Interviewer: Which surface of the target does this binder cover?

Designer: A mostly helical face of a dUTPase from Bacillota, where leucine, isoleucine and methionine side chains form a nonpolar patch bordered by charges. Two helices of the 77-residue minibinder lie against it. All the structures and binding effects we discuss are computed, not measured in a laboratory.

Interviewer: Here is the target sequence: MHLKPEEIYSKFNEVNIKIKIPKGLLLLLIRQINRHLEVLRYEEGVIDDFAIHENIANTEMIMTKVLILMAEPYNRKEILLELNIAEFLVLRECVHLNLQLMGMHNQKYQDFVRQIESIYSMLNKKDIKEYRDYINNYKENRATLN

And the starting binder: MRDRPLRELLEVAKKFFENRSRNGDFDKDLEDAFKILFSFLYRINYEEAREFAEEFLVEAERSGNPKMVKLLERLLR

Predicted complex (target, then binder):
């Protein structure tokens, strides 16, 4: 059964992915997400389209969720972050950019990266491509009405 | 389009201030996280974020937390 592009877009915003985060990584993730958001907002000043706004919105939602989790009183070493697929893809991008820049000394961070890649490996790559094509061409997709 | 949860972030700001500043455990990483939180609040609703910062400043002065007072004064500048 083939999903239409708008159905794939809707699915990517509704599916819930559960990610375990060591408490000690929360502040690192906040800084990584904030750095990514700064880049996106700079790019928004150059390219103001649907795709950049979607990317900013997803990044802001991830930041909001992590900040909420940081505020919780807890006595456990790991906490649960719940994302939809669109948010997960942005988180993966944030992690990969910082992996290249910051070095890989932290075992907990390496384990976290492995979890992210394991989840990514289970995703349908054709659907990811169609989702990205949809948001990149949103204005053209709506303009196809006759 | 996803709604930005202003009320949830305001609750986070209150809880973060109350739990961390009272314990005196307010290191540089937590200070940076707090600044990022208020940057978000200002983008969502400048007036409400400013009102919260003013309320937090009064409370920080009452509790004798000079690091928090200094931070909030800079945010209210």
């Amino acid at each position: 059964m083939h999903l239409k592009p708008e159905e794939i877009y809707s699915k990517f915003n509704e599916v819930n992915i559960k990610i375990k985060i060591p408490k000690g990584l929360l502040l690192l993730l906040i800084r990584q997400i904030n750095r990514h958001l700064e880049v996106l907002r700079y790019e928004e000043g150059v390219i103001d389209d649907f795709a950049i706004h979607e990317n900013i919105a997803n990044t802001e939602m991830i930041m909001t969720k992590v900040l909420i989790l940081m505020a919780e009183p807890y006595n456990r070493k790991e906490i649960l972050l719940e994302l939809n697929i669109a948010e997960f893809l942005v988180l993966r991008e944030c992690v990969h950019l910082n992996l290249q820049l910051m070095g890989m000394h932290n075992q907990k961070y390496q384990d976290f990266v492995r979890q992210i890649e394991s989840i990514y490996s289970m995703l349908n790559k054709k659907d990811i491509k169609e989702y990205r094509d949809y948001i990149n061409n949103y204005k053209e997709n709506r303009a196809t009405l006759n | 389009m996803r709604d930005r949860p202003l009320r949830e972030l305001l609750e986070v700001a209150k809880k973060f201030f109350e739990n961390r500043s009272r314990n005196g455990d307010f290191d540089k990483d937590l200070e940076d996280a707090f600044k990022i939180l208020f940057s978000f609040l200002y983008r969502i609703n400048y007036e409400e974020a400013r009102e919260f910062a003013e309320e937090f400043l009064v409370e920080a002065e009452r509790s004798g937390n000079p690091k928090m007072v200094k931070l909030l004064e800079r945010l209210l500048r």

How do they meet?

Designer: On binder helix 1, Leu9, Val12 and Phe16 follow the target from Thr64 to Met70, while Arg2 pairs with target Glu54. On helix 2, Ile36, Leu37 and Phe40 cover a patch that includes target Ile30, Met63 and Leu67.

Interviewer: How does the binder mutant Pro5→Met + Asn19→Arg compare with the start?

Designer: It is predicted to bind more tightly and becomes the working design. Pro5 only grazes target Thr64, and Met5 also brushes Met61. Arg19 extends a faint contact with target Ala71 to Met70 and Glu72, and binder Arg2 gains a salt bridge to target Glu60. Replacing proline may steady helix 1, but neither edit can be credited alone.

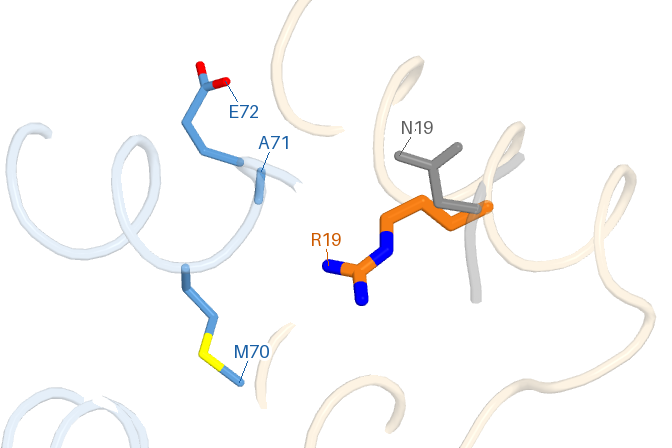
Asn19→Arg, with the old side chain gray, the new one orange, and target Met70, Ala71 and Glu72 blue. The close-ups each come from a single predicted structure, whose polar contacts are dashed; the text counts only contacts that most of the models share.

Interviewer: Is Arg2→Asp + Leu37→Tyr something I'd regret ordering?

Designer: Probably; predicted binding gets far worse. In the working design, Arg2 pairs with target Glu60 and Leu37 rests on target Leu67, but the mutant cannot be placed reliably. Charge repulsion or crowding by the tyrosine ring could be responsible.

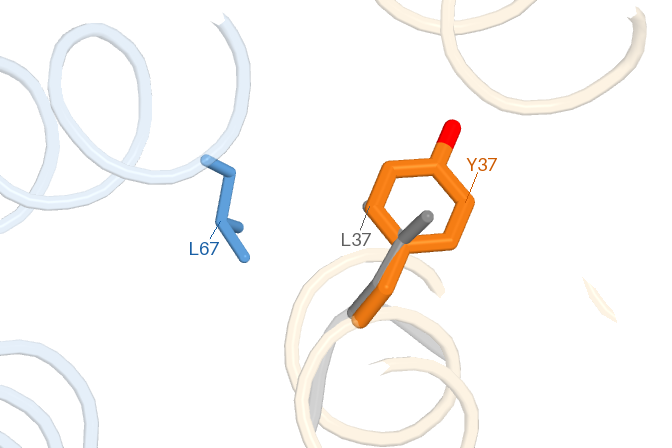
Leu37→Tyr beside target Leu67, with the mutant laid onto the earlier design's pose.

Interviewer: What happens to binding if we go with Leu30→Tyr?

Designer: It is predicted to stay roughly unchanged, so leucine remains. Either side chain on helix 2 only skims target Met70, which suggests room for a ring but little for it to grip.

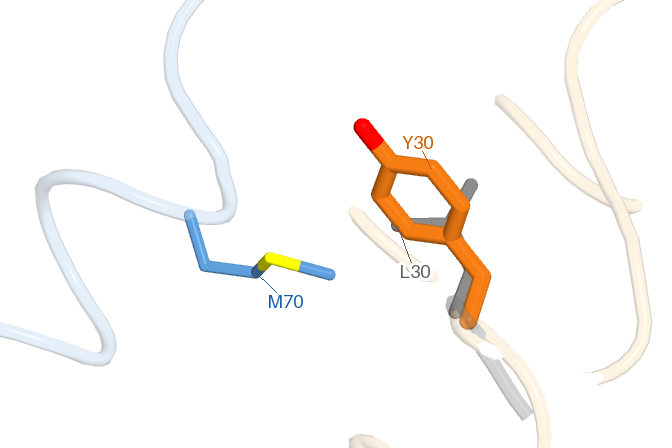
Leu30→Tyr near target Met70.

Interviewer: Describe how Met5→Glu binds compared with the working design.

Designer: Far more weakly, by prediction. Met5 lightly touches target Met61 and Thr64, whereas the mutant has no dependable bound arrangement. Such light contacts hardly explain the loss, though a negative charge may be unwelcome near target Glu60.

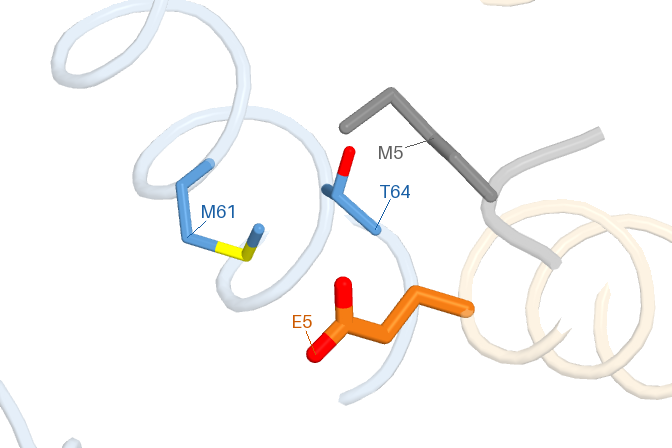
Met5→Glu with target Met61 and Thr64.

Interviewer: Would I regret ordering Asp32→Glu?

Designer: No, it improves predicted binding and is carried forward. Both acids, on helix 2, lie against target Leu27 and form a salt bridge with Arg31, while binder Ile36 loses its contact with that arginine. The extra methylene may let the charges meet more comfortably, but the contacts show no clear cause.

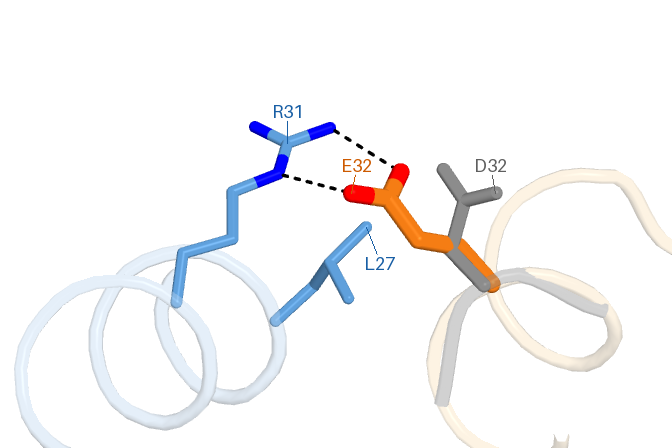
Asp32→Glu with target Leu27 and Arg31.

Interviewer: With Glu32 in place, what happens if we go with Met5→Glu?

Designer: Predicted binding again gets much weaker. Here Met5 sits against target Glu60 and Met61, and the mutant again lacks a trustworthy placement. That fits the idea that an acid at this position is repelled by the target's glutamate.

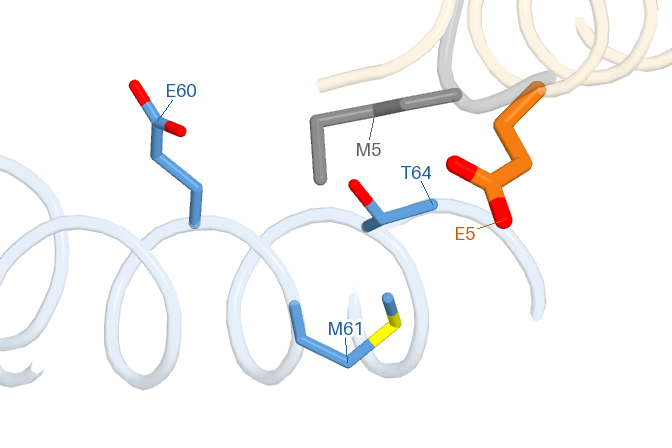
Met5→Glu laid onto the earlier design's pose, with target Glu60, Met61 and Thr64.

Interviewer: How does Arg43→Tyr compare with the working design?

Designer: It is expected to bind about as well, and is not kept. Tyrosine preserves this helix 2 contact with target Arg41 and removes a meeting of positive charges, while binder Lys15 gains contact with target Glu72. The apparent repulsion seems to cost little.

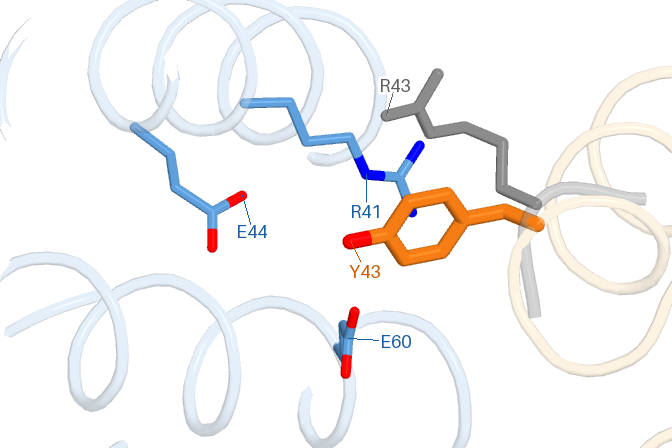
Arg43→Tyr with target Arg41, Glu44 and Glu60.

Interviewer: Is Arg2→Gln + Leu9→Ile an order I'd regret?

Designer: Probably; computed binding falls sharply. Arg2 bridges to target Glu60 and Leu9 leans on target Thr64 beforehand, and no convincing complex emerges afterward. Glutamine lacks the charge, and isoleucine branches close to the helix backbone, but their effects cannot be separated.

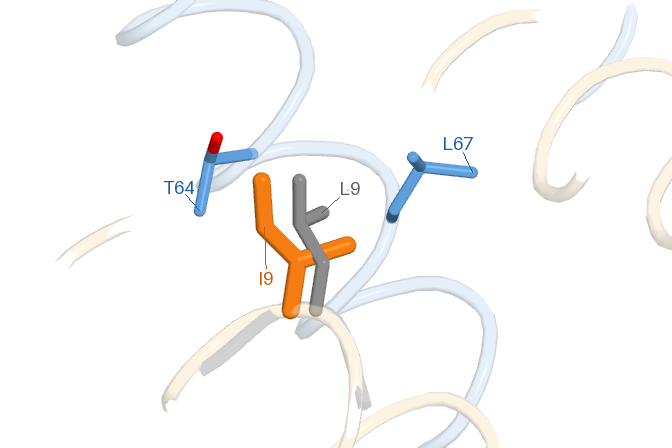
Leu9→Ile with target Thr64 and Leu67.

Interviewer: What does Val12→Thr do to binding?

Designer: It improves in the prediction, so Thr12 joins the working design. Valine touches target Leu67 and Ile68, while threonine keeps only Ile68. A similar shape bearing a hydroxyl may suit a partly exposed spot on helix 1, though the contacts alone do not explain the gain.

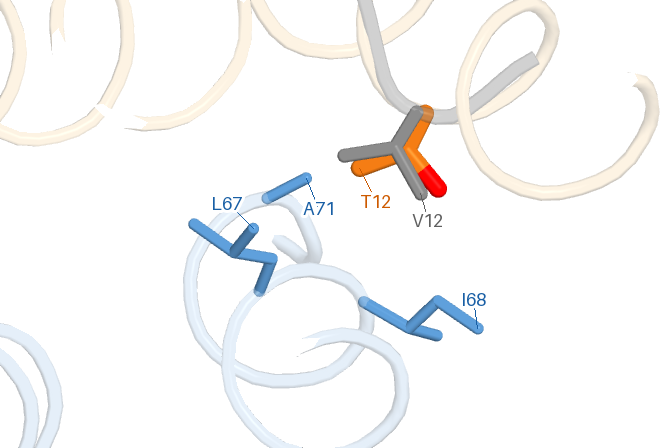
Val12→Thr with target Leu67, Ile68 and Ala71.

Interviewer: Describe how the Glu8→Arg mutant binds.

Designer: Far more weakly than the working design, as modelled. Glu8 on helix 1 just brushes target Thr64 and Ile68, whereas arginine settles against Ile68 and pairs with Glu72. However, binder Lys15 loses its own bridge to Glu72, Met5 leaves target Glu60, and Arg19 loses a hydrogen bond to the backbone of target Met70. The new pair may come at the expense of these interactions.

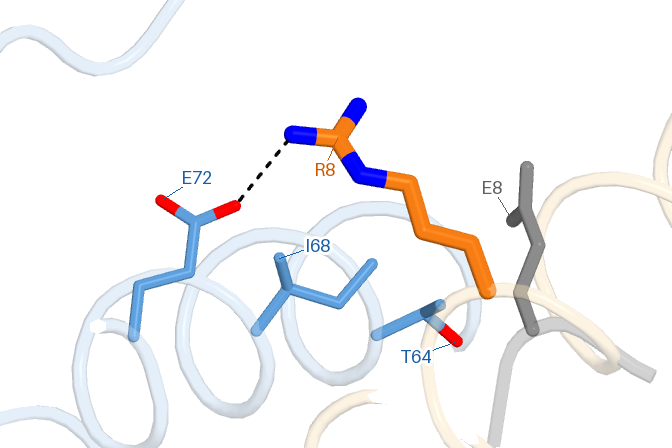
Glu8→Arg with target Thr64, Ile68 and Glu72.

Interviewer: Would I regret Phe16→Tyr, binding-wise?

Designer: Probably; it is predicted to be much worse. Phenylalanine lies on target Met70 and Ala71, but tyrosine retains only Ala71. The links from binder Lys15 to target Glu72 and from binder Arg19 to the Met70 backbone also vanish. The added hydroxyl may fit this nonpolar spot poorly and nudge the helix.

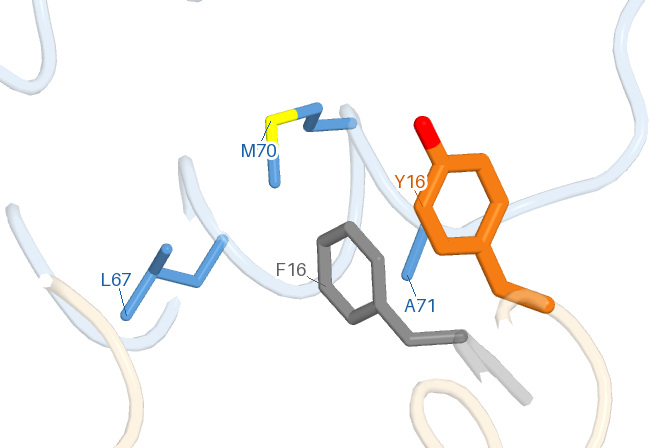
Phe16→Tyr with target Leu67, Met70 and Ala71.

Interviewer: What happens if we go with Leu9→Asn?

Designer: Predicted binding improves, and the edit is kept. Leucine simply rests against target Thr64, while asparagine also hydrogen-bonds to it and reaches Ile68. The binder shifts, with Arg2 trading target Glu60 for Glu54, touching Ala57 and hydrogen-bonding to Asn58. Binder Met5 loses target Glu60, and Lys15 loses its bridge to target Glu72. Giving the threonine a polar partner plausibly favors this new seating.

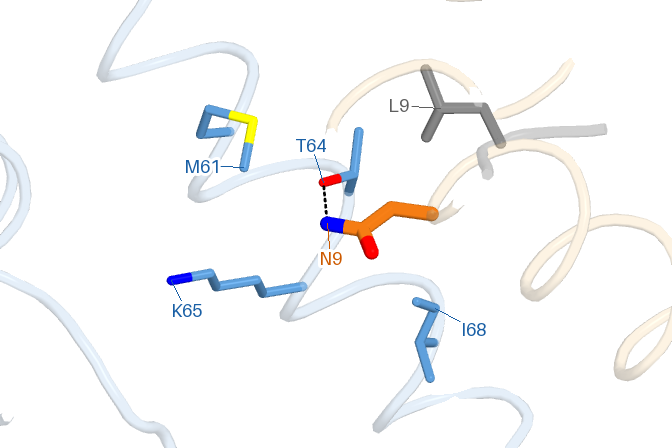
Leu9→Asn with target Met61, Thr64, Lys65 and Ile68, the old binder laid onto the new pose.

Interviewer: How does Phe16→Met compare with that working design?

Designer: Its modelled binding is about the same, so Phe16 stays. The ring now meets target Ile68, Ala71, Glu72 and Pro73, and methionine keeps all but Pro73. Binder Arg20 picks up Ala71 and Pro73 as binder Leu30 loses Ala71. A flexible nonpolar chain appears to be an adequate substitute.

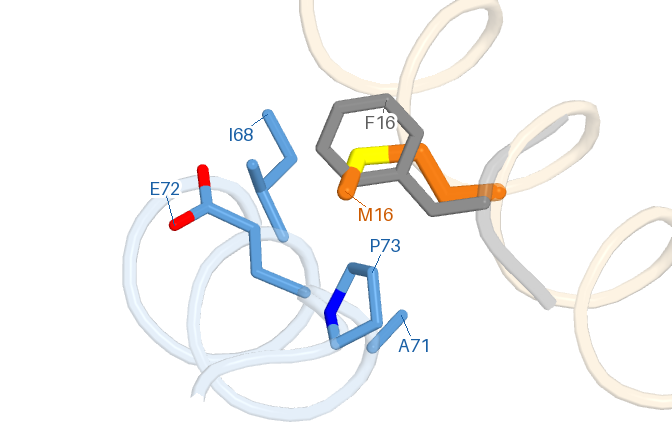
Phe16→Met with target Ile68, Ala71, Glu72 and Pro73.

Interviewer: Is Arg20→Ile something I'd regret ordering?

Designer: Not really; predicted binding is about level, and Arg20 stays. Arginine hydrogen-bonds to the backbone of target Glu72 but sits near the target's positive Lys23. Isoleucine makes no lasting contact, and binder Phe16, Phe17 and Leu30 lose touch with target Pro73, Leu67 and Ala71, respectively. Relief from repulsion may offset those losses.

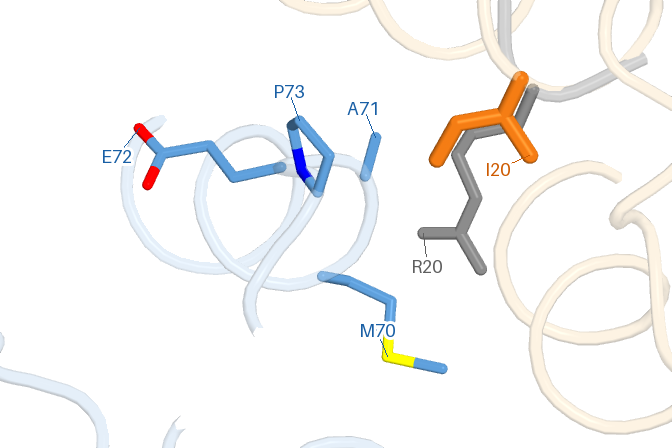
Arg20→Ile with target Met70, Ala71, Glu72 and Pro73.

Interviewer: What happens to binding with Arg2→Ala?

Designer: Nothing much is predicted, and the edit is not adopted. Arginine touches target Tyr9, Ala57 and Met61, pairs with Glu54 and hydrogen-bonds to Asn58, while alanine merely grazes Met61. The contacts do not explain this tolerance, but immobilizing a long side chain near the terminus may cost about what it earns.

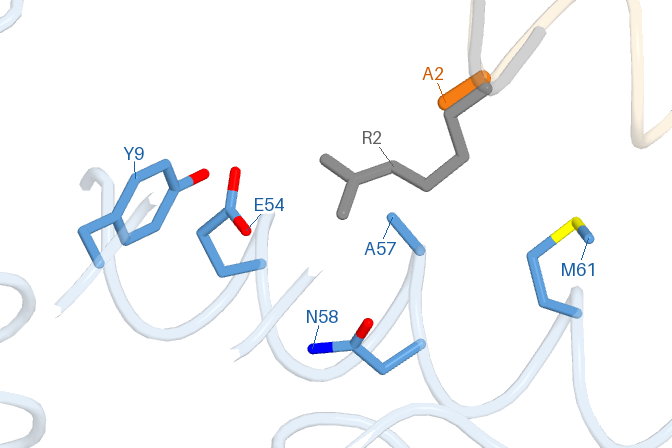
Arg2→Ala with target Tyr9, Glu54, Ala57, Asn58 and Met61.

Interviewer: Describe how Glu32→Met binds.

Designer: Much as the working design does, by prediction, so Glu32 remains. Methionine keeps the contact with target Leu27 and gives up the salt bridge to Arg31. The charge therefore seems dispensable when a long nonpolar chain covers the leucine.

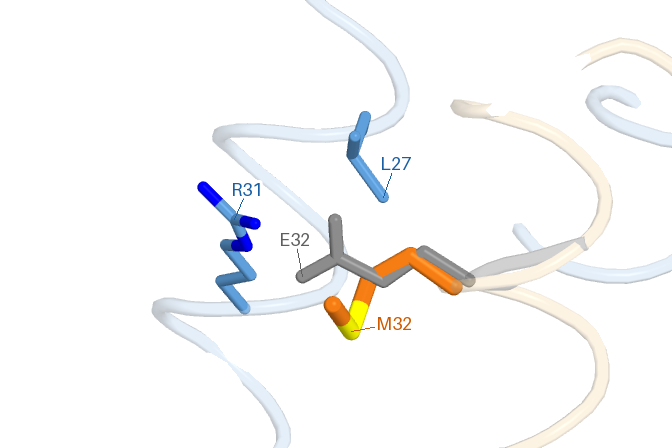
Glu32→Met with target Leu27 and Arg31.

Interviewer: Would I regret ordering Arg19→Ala?

Designer: Not really; expected binding hardly moves, and the working design stands. Arg19 now only skims target Pro73, and alanine has no stable partner. This part of helix 1 appears peripheral in the shifted arrangement.

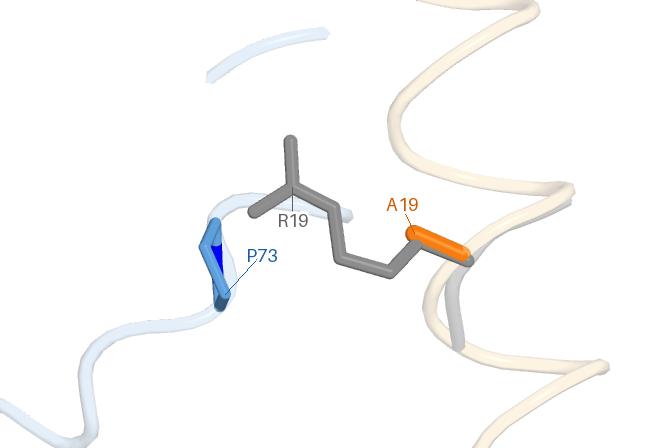
Arg19→Ala near target Pro73.

Interviewer: What happens if we go with Asn9→Leu + Arg43→Asn?

Designer: Predicted binding gets far weaker. Leu9 touches target Thr64, Leu67 and Ile68 but cannot make the hydrogen bond, while Asn43 still meets target Arg41 without the like charge. The binder shifts, so Arg2 loses target Glu54 and Asn58, and Leu6 loses target Glu60. Binder Thr12 gains target Ala71, and Glu8 reaches target Ile68 but nears the negative Glu72. Undoing the earlier gain at position 9 probably contributes, though the share due to Asn43 is unknown.

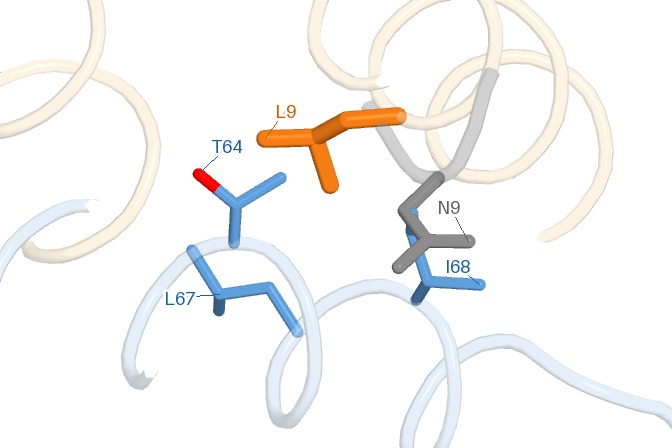
Asn9→Leu with target Thr64, Leu67 and Ile68, the old binder laid onto the new pose.

Interviewer: How does Arg2→Lys compare with the working design?

Designer: It is predicted to bind about equally, and is not kept. Lysine holds the salt bridge to target Glu54 but drops arginine's other contacts, and binder Arg20 is no longer close to target Lys23. As with alanine, position 2 looks permissive in this arrangement.

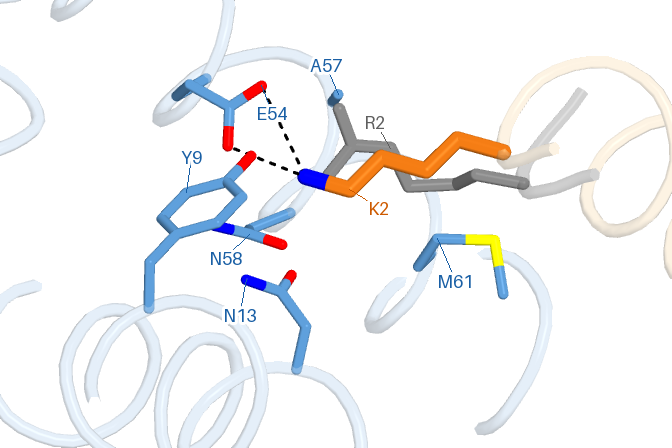
Arg2→Lys with target Tyr9, Asn13, Glu54, Ala57, Asn58 and Met61.

Interviewer: Which design is best overall?

Designer: The one carrying Pro5→Met + Leu9→Asn + Val12→Thr + Asn19→Arg + Asp32→Glu. It is predicted to bind far better than the start, with a confidently modelled interface.

Its sequence is: MRDRMLRENLETAKKFFERRSRNGDFDKDLEEAFKILFSFLYRINYEEAREFAEEFLVEAERSGNPKMVKLLERLLR

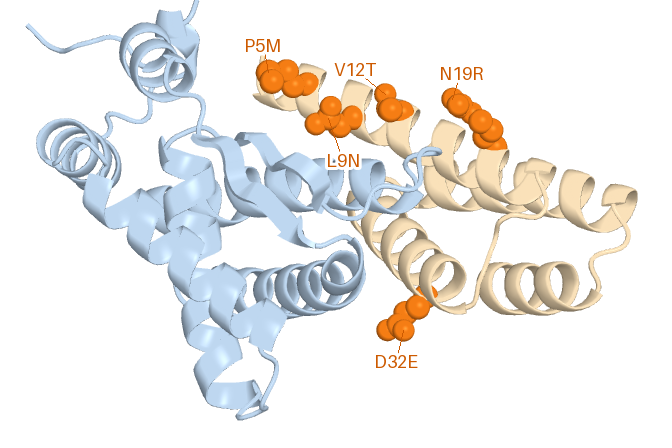
The whole final complex, with the target pale blue, the binder pale orange and side chains that differ from the start as orange spheres.

Interviewer: So what does this target want from a binder?

Designer: On helix 1, the predictions favor small polar side chains among nonpolar ones. Asn9 hydrogen-bonds to target Thr64 and Thr12 meets target Ile68, flanked by Met5 on target Met61 and phenylalanine or methionine at position 16 near target Ala71.

On helix 2, nonpolar Ile36, Leu37 and Phe40 cover the patch around target Met63 and Leu67, although no mutant isolates their contributions. Position 32 favors a longer chain than aspartate, with glutamate or methionine against target Leu27. Binder positions 2, 19 and 20 tolerate substitution in the final arrangement, and 30 and 43 accept tyrosine in earlier designs.

The predictions argue against glutamate at 5, arginine at 8 and tyrosine at 16, at least before the binder shifts. They also caution against adding a salt bridge at the cost of the interactions its neighbors already make.